Client: Which surface of the target does this minibinder cover?

Consultant: A patch of strands, loops and a short helical stretch, largely hydrophobic with an acidic edge, on a transcription elongation factor GreA/GreB C-terminal domain-containing protein from Bacillales. The binder meets it with helices 1 and 3. Every structure and outcome here is computed, and none is measured.

Client: The target sequence is: MNHSVQAGSFREQLIHQLIDLGEEKHAFLDAYFPKQGVERKQTQQLLAEYVQFIENELADVQTGLPPAVFIGCEVTIDYIDYQMKDTFKIVYPMDADPEQNCISFLSPVGKQLLMTRRDDIINVATPAGAMRVRMLHIH

The starting binder is: EDEEEKKKKRKKVIEKLKILARKLMKLLMKGEISEEEVIRKLKEFIKEEVDDEEERKELSAFAIALLYIFAV

Predicted complex (target, then binder):
């Protein structure tokens, strides 16, 4: 007797990301970085790294996935120097909405949160100086 | 206590600052205001809410960092 299949499993979501950011990466890059340049090249390198990361995680059939930060994860971070927490979802750029606590994985901070694990400390360089954040929870 | 009340007030100011930064960042993403206007409005809010100059500098740095969280 077949059991019902859970729709939208996280493994299925990652497989869809392999298509979007691997097979269709140039359409993605053309939409957001139409001009050749450092930012486009850096983003292409990030996508290649992330696709490899997904492939490695999916290859481990015993992994229940995360705790690592993928696109679609909701994360809680600690702004260490300000003793303040924040929770937001990592999304595609088209879905970014600061008021809904959704940040793009291509934002300066989003890039640095991607593929991190619990308790990682990330030093975010800003015009105001470095800001230290700690990854507390990945959902 | 006086110290506990100061922490509570600071937390409220930081929460309001986060809400304002997110709202302003959304307007910036729509092209309705400039980055300079966002920074000016955040600094004006901090000046209105905080008297201590050292705390103003600290919160201004935090506000600028928040803009980088929501930048595309």
């Amino acid at each position: 007797m077949n059991h019902s299949v859970q729709a939208g499993s996280f493994r299925e979501q990652l497989i869809h990301q392999l298509i979007d950011l691997g097979e269709e990466k140039h359409a993605f890059l053309d939409a957001y970085f139409p001009k050749q340049g450092v930012e486009r090249k850096q983003t292409q390198q990030l996508l290649a790294e992330y696709v490899q990361f997904i492939e490695n995680e999916l290859a481990d059939v015993q992994t229940g996935l995360p705790p690592a930060v993928f696109i679609g994860c909701e994360v809680t971070i600690d702004y260490i120097d300000y003793q303040m927490k924040d929770t937001f979802k990592i999304v595609y750029p088209m879905d970014a909405d600061p008021e809904q606590n959704c940040i793009s994985f291509l934002s300066p901070v989003g890039k640095q949160l991607l593929m991190t694990r619990r308790d990682d400390i990330i030093n975010v360089a800003t015009p105001a100086g470095a800001m230290r954040v700690r990854m507390l929870h990945i959902h | 206590e006086d110290e506990e009340e100061k922490k509570k007030k600071r937390k409220k100011v930081i929460e309001k600052l986060k809400i304002l930064a997110r709202k302003l960042m959304k307007l910036l993403m729509k092209g309705e205001i400039s980055e300079e206007e966002v920074i000016r409005k955040l600094k004006e809010f901090i000046k209105e809410e905080v008297d201590d100059e050292e705390e103003r500098k600290e919160l201004s740095a935090f506000a600028i960092a928040l803009l980088y969280i929501f930048a595309v």

Each step mutates the incumbent, the best binder so far. Would you expect arginine 10 to valine with glutamate 58 to methionine to loosen its hold?

Consultant: No, the predicted hold is far tighter, and this becomes the incumbent. On helix 3, Met58 still rests against target Tyr82 and adds a backbone hydrogen bond to it. On helix 1, Arg10 only grazes that tyrosine, and Val10 has no steady contact. Methionine plausibly suits an aromatic neighbour better than glutamate does, but either mutation could carry the gain.

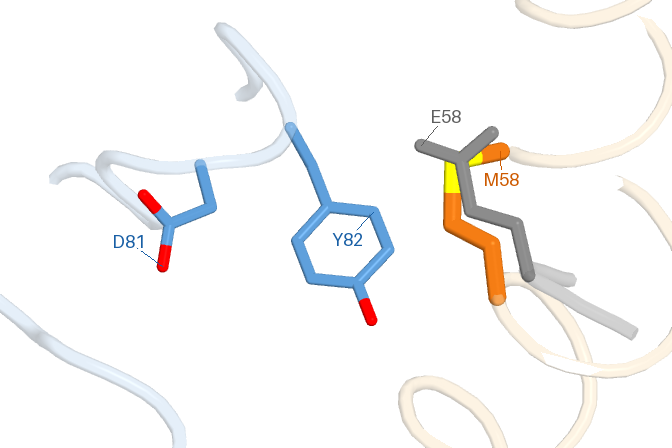
Glutamate 58 to methionine, with the old side chain gray, the new one orange, and target Asp81 and Tyr82 blue. Dashes in these pictures mark polar contacts in a single prediction; the text goes by what most predictions agree on, which may be fewer bonds.

Client: Consider methionine 58 to histidine with phenylalanine 62 to alanine. Does that raise, lower or preserve binding?

Consultant: It lowers predicted binding sharply. His58 stays against target Tyr82 but without the hydrogen bond. Binder Phe62 spans target Tyr79, Tyr82 and Met131, whereas alanine reaches only Tyr82, probably leaving a hydrophobic gap.

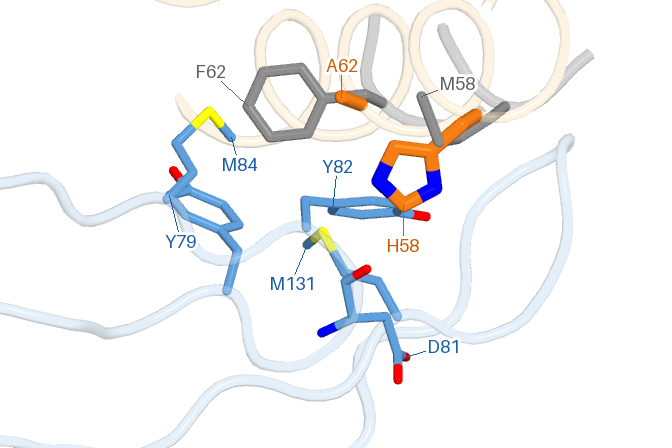
Methionine 58 to histidine and phenylalanine 62 to alanine, with target Tyr79, Tyr82 and Met131.

Client: Does lysine 26 to glutamate with tyrosine 68 to tryptophan undermine what the incumbent does well?

Consultant: Yes, severely, in the prediction. Binder position 26 loses its salt bridge to target Asp97 and brings a like charge near Glu99. Trp68 trades a backbone hydrogen bond with target Val109 for a bond to Ala125, and binder Ile69 loses its bond to target Ser107. Repulsion, bulk or both could be responsible.

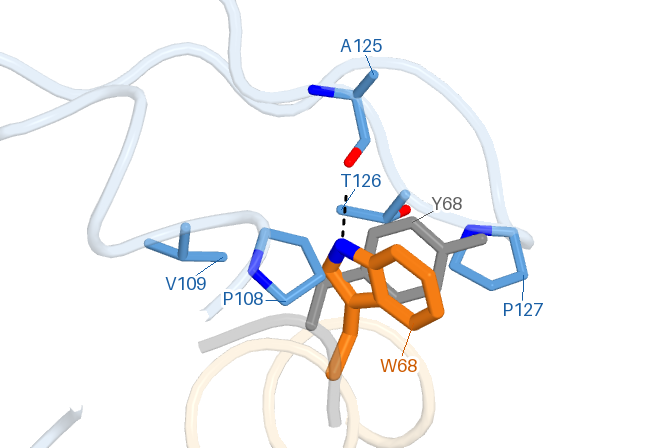
Tyrosine 68 to tryptophan, with target Pro108, Val109 and Ala125.

Client: Is arginine 22 to tyrosine with phenylalanine 70 to proline a gain-of-affinity change?

Consultant: No, predicted affinity falls steeply, and the binder cannot be placed reliably, so its new contacts are unknown. In the incumbent, Arg22 bonds to target Asp86 and Asn101, while Phe70 covers target Phe88, Pro98 and Ile103. Tyrosine lacks the charge, and proline may distort the end of helix 3.

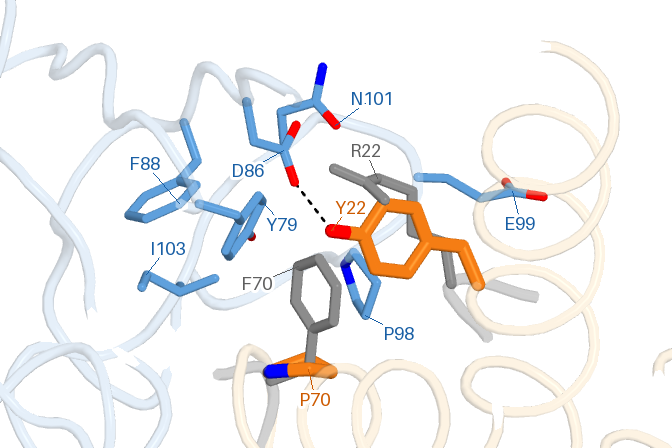
Arginine 22 to tyrosine and phenylalanine 70 to proline, with target Asp86, Phe88 and Pro98.

Client: What would you expect from lysine 11 to leucine with lysine 18 to tyrosine?

Consultant: Expect weaker binding. Binder position 11 shifts from target Met84 to Gln83. Tyr18 hydrogen-bonds to target Asp86 but gives up lysine's salt bridge there and its bond to the Lys85 backbone. Binder Arg22 also loses its bridge, so that acid probably lacks adequate countercharge.

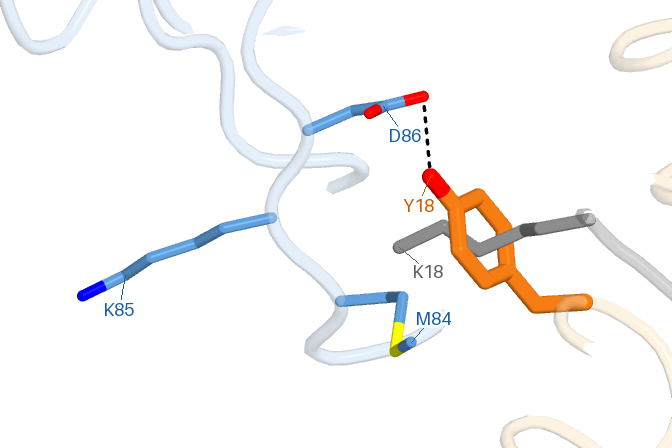
Lysine 18 to tyrosine, with target Met84, Lys85 and Asp86.

Client: How does lysine 26 to asparagine with isoleucine 69 to methionine stack up against the incumbent?

Consultant: Far behind on predicted binding. Asn26 hydrogen-bonds to target Glu99 in place of the Asp97 salt bridge. Met69 keeps target Phe88 and Val109 but loses Tyr79, Ile103 and the backbone bond to Ser107, suggesting that the longer chain sits poorly.

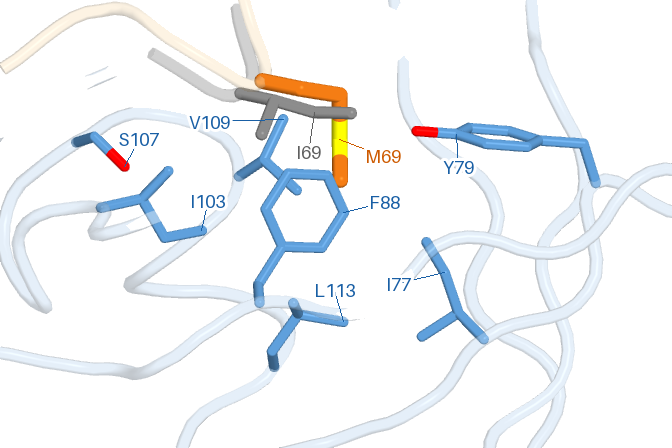
Isoleucine 69 to methionine, with target Phe88, Ile103, Ser107 and Val109.

Client: Would you expect arginine 22 to asparagine with lysine 26 to leucine to loosen the hold?

Consultant: Yes, the modelled hold loosens greatly. Both new side chains merely brush target Pro98, and the salt bridges to Asp86 and Asp97 vanish along with the Asn101 hydrogen bond. Helix 1 seems to need some positive charge facing this acidic edge.

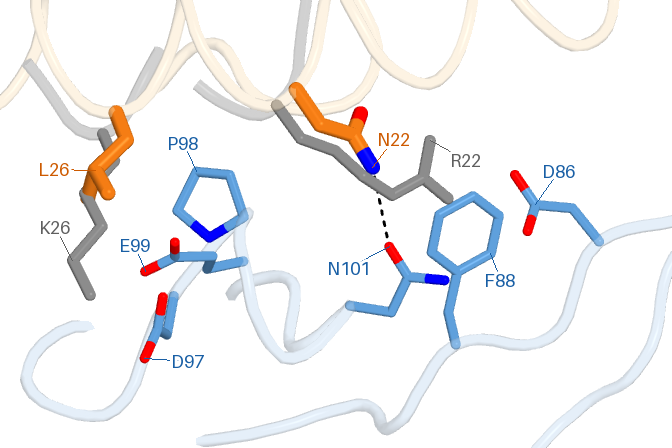
Arginine 22 to asparagine and lysine 26 to leucine, with target Asp86, Asp97 and Pro98.

Client: Consider lysine 26 to glutamate with methionine 29 to leucine. Does binding rise, fall or hold?

Consultant: It roughly holds in the prediction, and the incumbent stays. Glu26 sits near the like charge of target Asp97, while Leu29 keeps target Pro98 and loses Ala96. Unless leucine compensates, this salt bridge is dispensable, which points toward binder Trp68 as the main cost in the earlier Glu26 step.

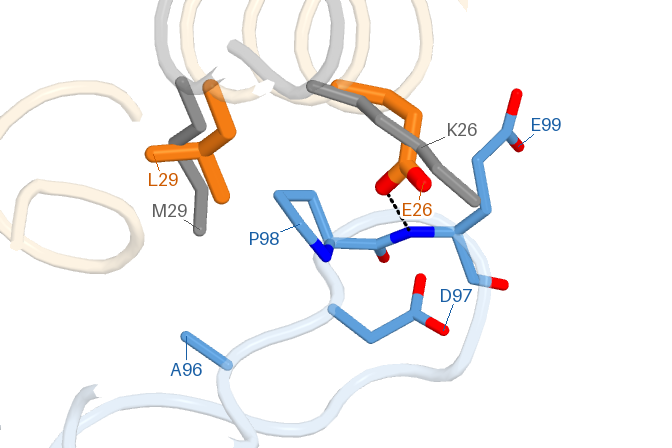
Lysine 26 to glutamate and methionine 29 to leucine, with target Ala96, Asp97 and Pro98.

Client: Does arginine 22 to tryptophan with phenylalanine 70 to tryptophan undermine the incumbent?

Consultant: Yes, predicted binding is far weaker. Trp70 keeps phenylalanine's partners and adds target Asp97, Asn101 and Cys102. Trp22 lies against target Asp86 and Phe88 without arginine's salt bridge or hydrogen bond. Added bulk apparently cannot replace those polar pairings.

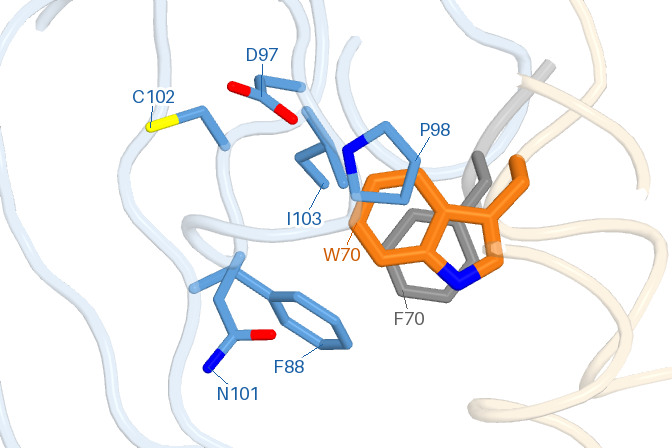
Phenylalanine 70 to tryptophan, with target Phe88, Pro98, Asn101 and Ile103.

Client: Is alanine 61 to aspartate with phenylalanine 62 to tyrosine a gain-of-affinity change?

Consultant: No, computed affinity drops a long way. Asp61, like alanine, hardly reaches the target. Tyr62 keeps target Tyr79 but leaves Tyr82 and Met131 for Met84 and a hydrogen bond to Asp86. The hydroxyl may draw the ring from its hydrophobic seat, though the new charge could also cost something.

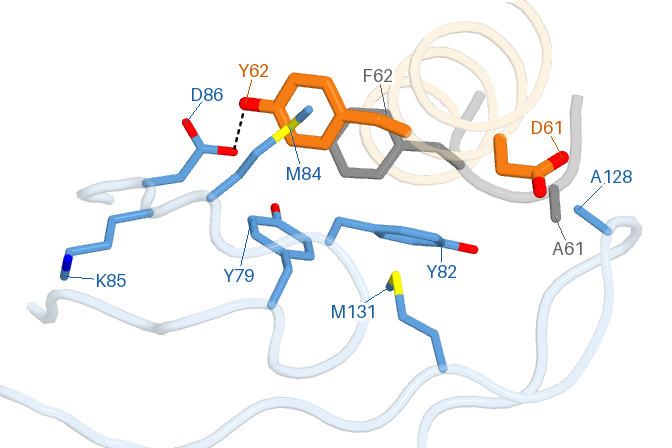
Alanine 61 to aspartate and phenylalanine 62 to tyrosine, with target Tyr82, Asp86 and Met131.

Client: What would you expect from alanine 65 to phenylalanine with isoleucine 69 to alanine?

Consultant: Expect much stronger binding, making this the new incumbent. Ala65 touches only target Met131, while Phe65 also reaches Ile77, Tyr79, Val109, Val124 and Val133, a hydrophobic pocket. One helical turn along, Ala69 gives up target Tyr79 and Phe88 but keeps Ile103, Val109 and the backbone bond to Ser107. The smaller residue may make room for the ring, although their contributions cannot be separated.

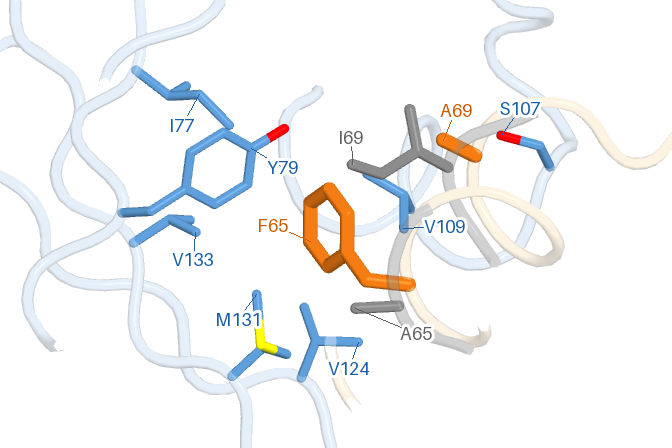
Alanine 65 to phenylalanine and isoleucine 69 to alanine, with target Ile77, Tyr79, Val109 and Val124.

Client: How does phenylalanine 62 to leucine with isoleucine 64 to valine stack up against that incumbent?

Consultant: Behind it on predicted binding. Leu62 retains target Tyr79 and Met131 but misses Tyr82, which also loses its bond with binder Met58. Val64 keeps target Thr126 and drops Pro127. Both side chains shrink, so thinner packing is a likely cause.

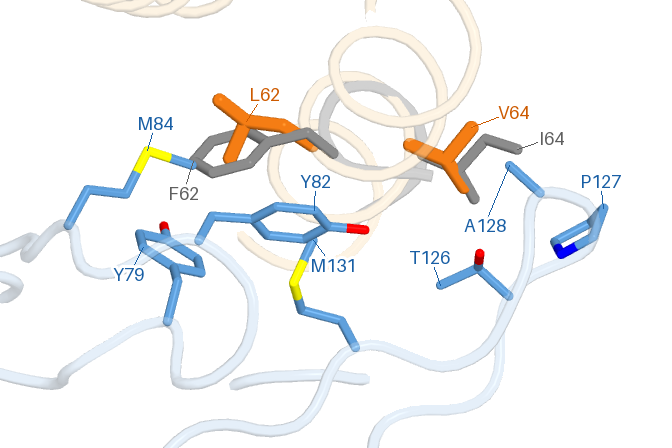
Phenylalanine 62 to leucine and isoleucine 64 to valine, with target Tyr82, Thr126 and Pro127.

Client: Would you expect alanine 61 to lysine with alanine 71 to leucine to loosen the hold?

Consultant: No, the predicted hold is about unchanged, and neither mutation is kept. Lys61 stays on target Met131 and trades contact with Ala128 for a hydrogen bond to the Ala130 backbone. Position 71, in the binder's tail, only skims the target either way.

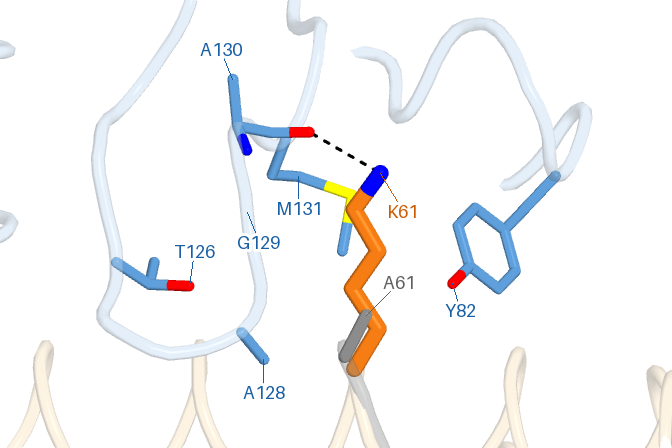
Alanine 61 to lysine, with target Ala128, Ala130 and Met131.

Client: Consider phenylalanine 65 to tryptophan with tyrosine 68 to arginine. Does that raise, lower or preserve binding?

Consultant: It lowers predicted binding greatly. Trp65 meets the same pocket residues and adds a hydrogen bond to target Tyr79. Arg68 loses target Thr126 but bonds to the Val109 and Ala125 backbones, while binder Lys18 loses its bond to target Lys85. These contacts don't explain so large a drop; crowding in the pocket is one possibility.

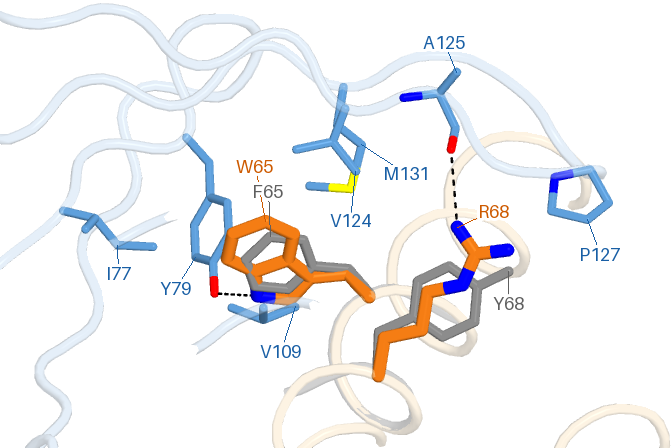
Phenylalanine 65 to tryptophan and tyrosine 68 to arginine, with target Tyr79, Val109 and Ala125.

Client: Does phenylalanine 62 to leucine with tyrosine 68 to glutamine undermine the incumbent?

Consultant: Yes, modelled binding weakens. Gln68 keeps target Pro108 and exchanges Thr126 for backbone bonds with Ser107 and Val109. Leu62 again misses target Tyr82, and binder Met58 again loses its bond there. That repetition casts suspicion on the leucine.

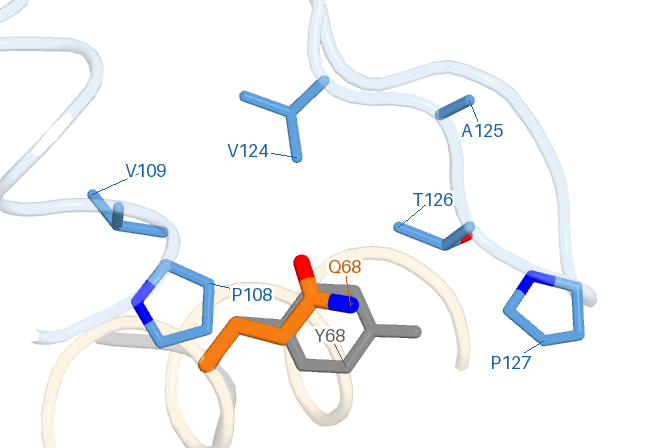
Tyrosine 68 to glutamine, with target Pro108, Val109 and Thr126.

Client: Is lysine 26 to arginine with alanine 71 to proline a gain-of-affinity change?

Consultant: No, it reduces predicted affinity. Arg26 moves the salt bridge from target Asp97 to Glu99, and Pro71 scarcely meets the target. Helix 3 contacts shift, with binder Ala61 leaving target Ala128 and Met131. Proline's rigid backbone might cause that, but the contacts don't settle it.

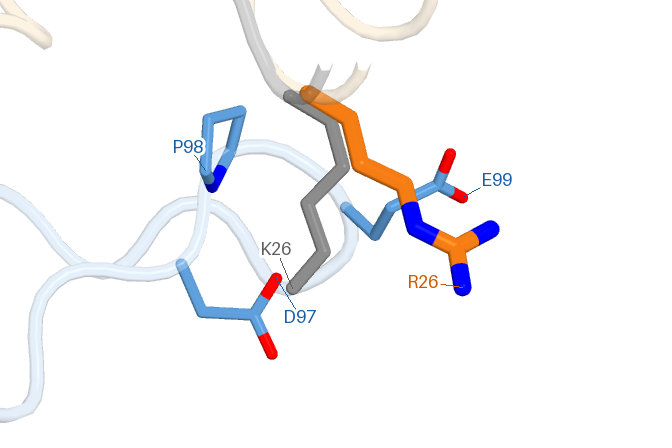
Lysine 26 to arginine, with target Asp97, Pro98 and Glu99.

Client: What would you expect from alanine 61 to lysine with isoleucine 64 to valine?

Consultant: Expect roughly unchanged binding, so the incumbent stays. Lys61 again bonds to the backbone of target Ala130, and position 64 moves from target Thr126 and Pro127 to Ala128. Valine seems tolerable here, further implicating binder Leu62 in their earlier pairing.

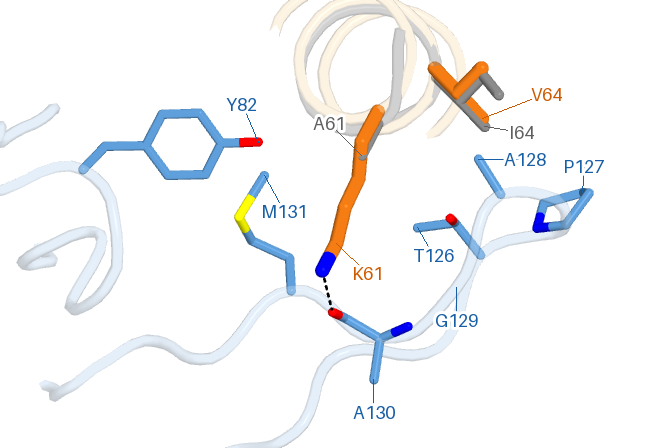
Alanine 61 to lysine and isoleucine 64 to valine, with target Thr126, Ala128 and Ala130.

Client: How does tyrosine 68 to glutamine with valine 72 to asparagine stack up?

Consultant: Roughly level on predicted binding, and it isn't carried forward. Gln68 keeps target Pro108, loses Thr126 and gains a backbone bond with Val109. The binder's terminal residue makes only glancing contact before and after. Position 68 apparently doesn't need a ring.

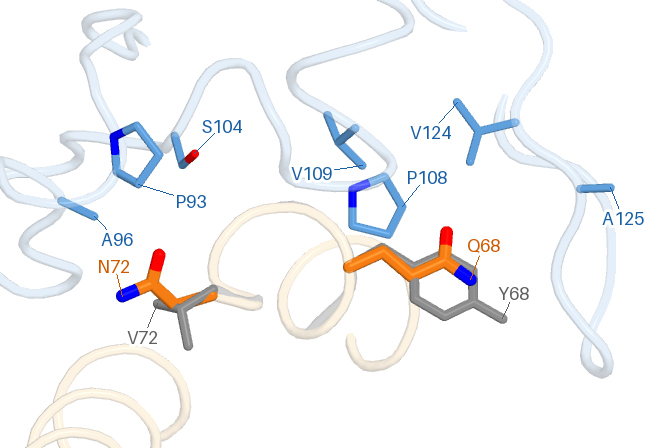
Tyrosine 68 to glutamine and valine 72 to asparagine, with target Ala96, Pro108 and Val109.

Client: Would you expect phenylalanine 62 to isoleucine with alanine 71 to tyrosine to loosen the hold?

Consultant: Yes, it loosens in the prediction. Ile62 keeps target Tyr82 but loses Tyr79 and Met131, and binder Met58 loses its hydrogen bond. Tyr71 remains peripheral, so the likelier cause is that isoleucine cannot span what phenylalanine does.

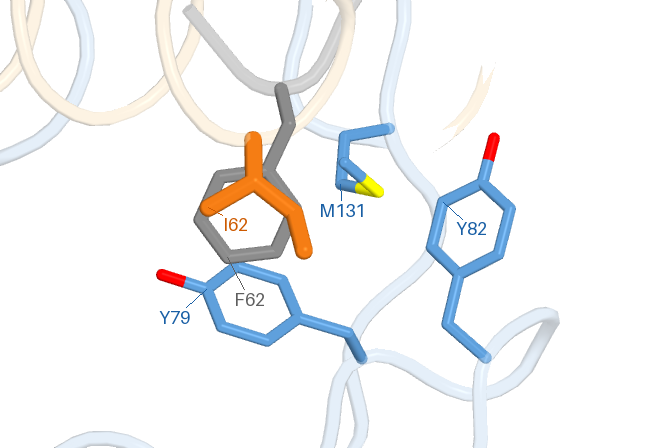
Phenylalanine 62 to isoleucine, with target Tyr79, Tyr82 and Met131.

Client: Which design is best overall?

Consultant: The one carrying arginine 10 to valine, glutamate 58 to methionine, alanine 65 to phenylalanine and isoleucine 69 to alanine. It is predicted to bind far better than the start, with a confidently modelled interface.

Its sequence is: EDEEEKKKKVKKVIEKLKILARKLMKLLMKGEISEEEVIRKLKEFIKEEVDDEEERKMLSAFAIFLLYAFAV

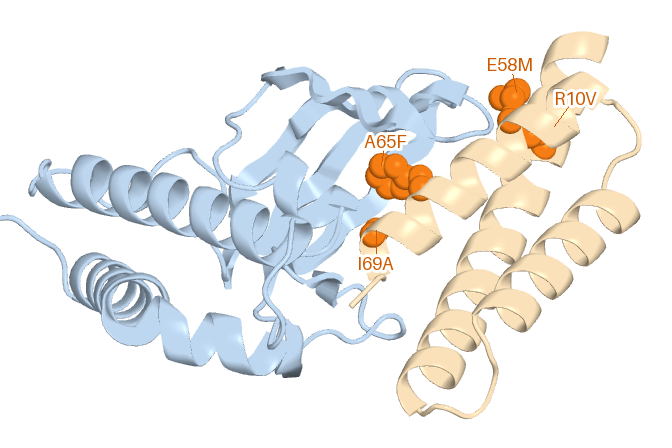
The final complex, with the target pale blue, the binder pale orange and side chains that differ from the start as orange spheres.

Client: So what does this target want from a binder?

Consultant: The predictions favor a closely fitted hydrophobic face on helix 3, though paired mutations make each position's role an inference. Binder Phe65 fills the pocket around target Ile77, Val109 and Val124, accompanied by a small binder Ala69. Binder Phe62 spans target Tyr79, Tyr82 and Met131, and every variant replacing it falls behind. Binder Met58 and Phe70 flank this core, against target Tyr82 and Phe88 respectively.

On helix 1, they favor positive Lys18 and Arg22 facing target Asp86. Binder positions 26, 29, 61, 64, 68, 71 and 72 accept some substitutions without benefit. The predictions argue against removing the charges at binder 18 and 22, tryptophan at 65, 68 or 70, and proline at 70 or 71.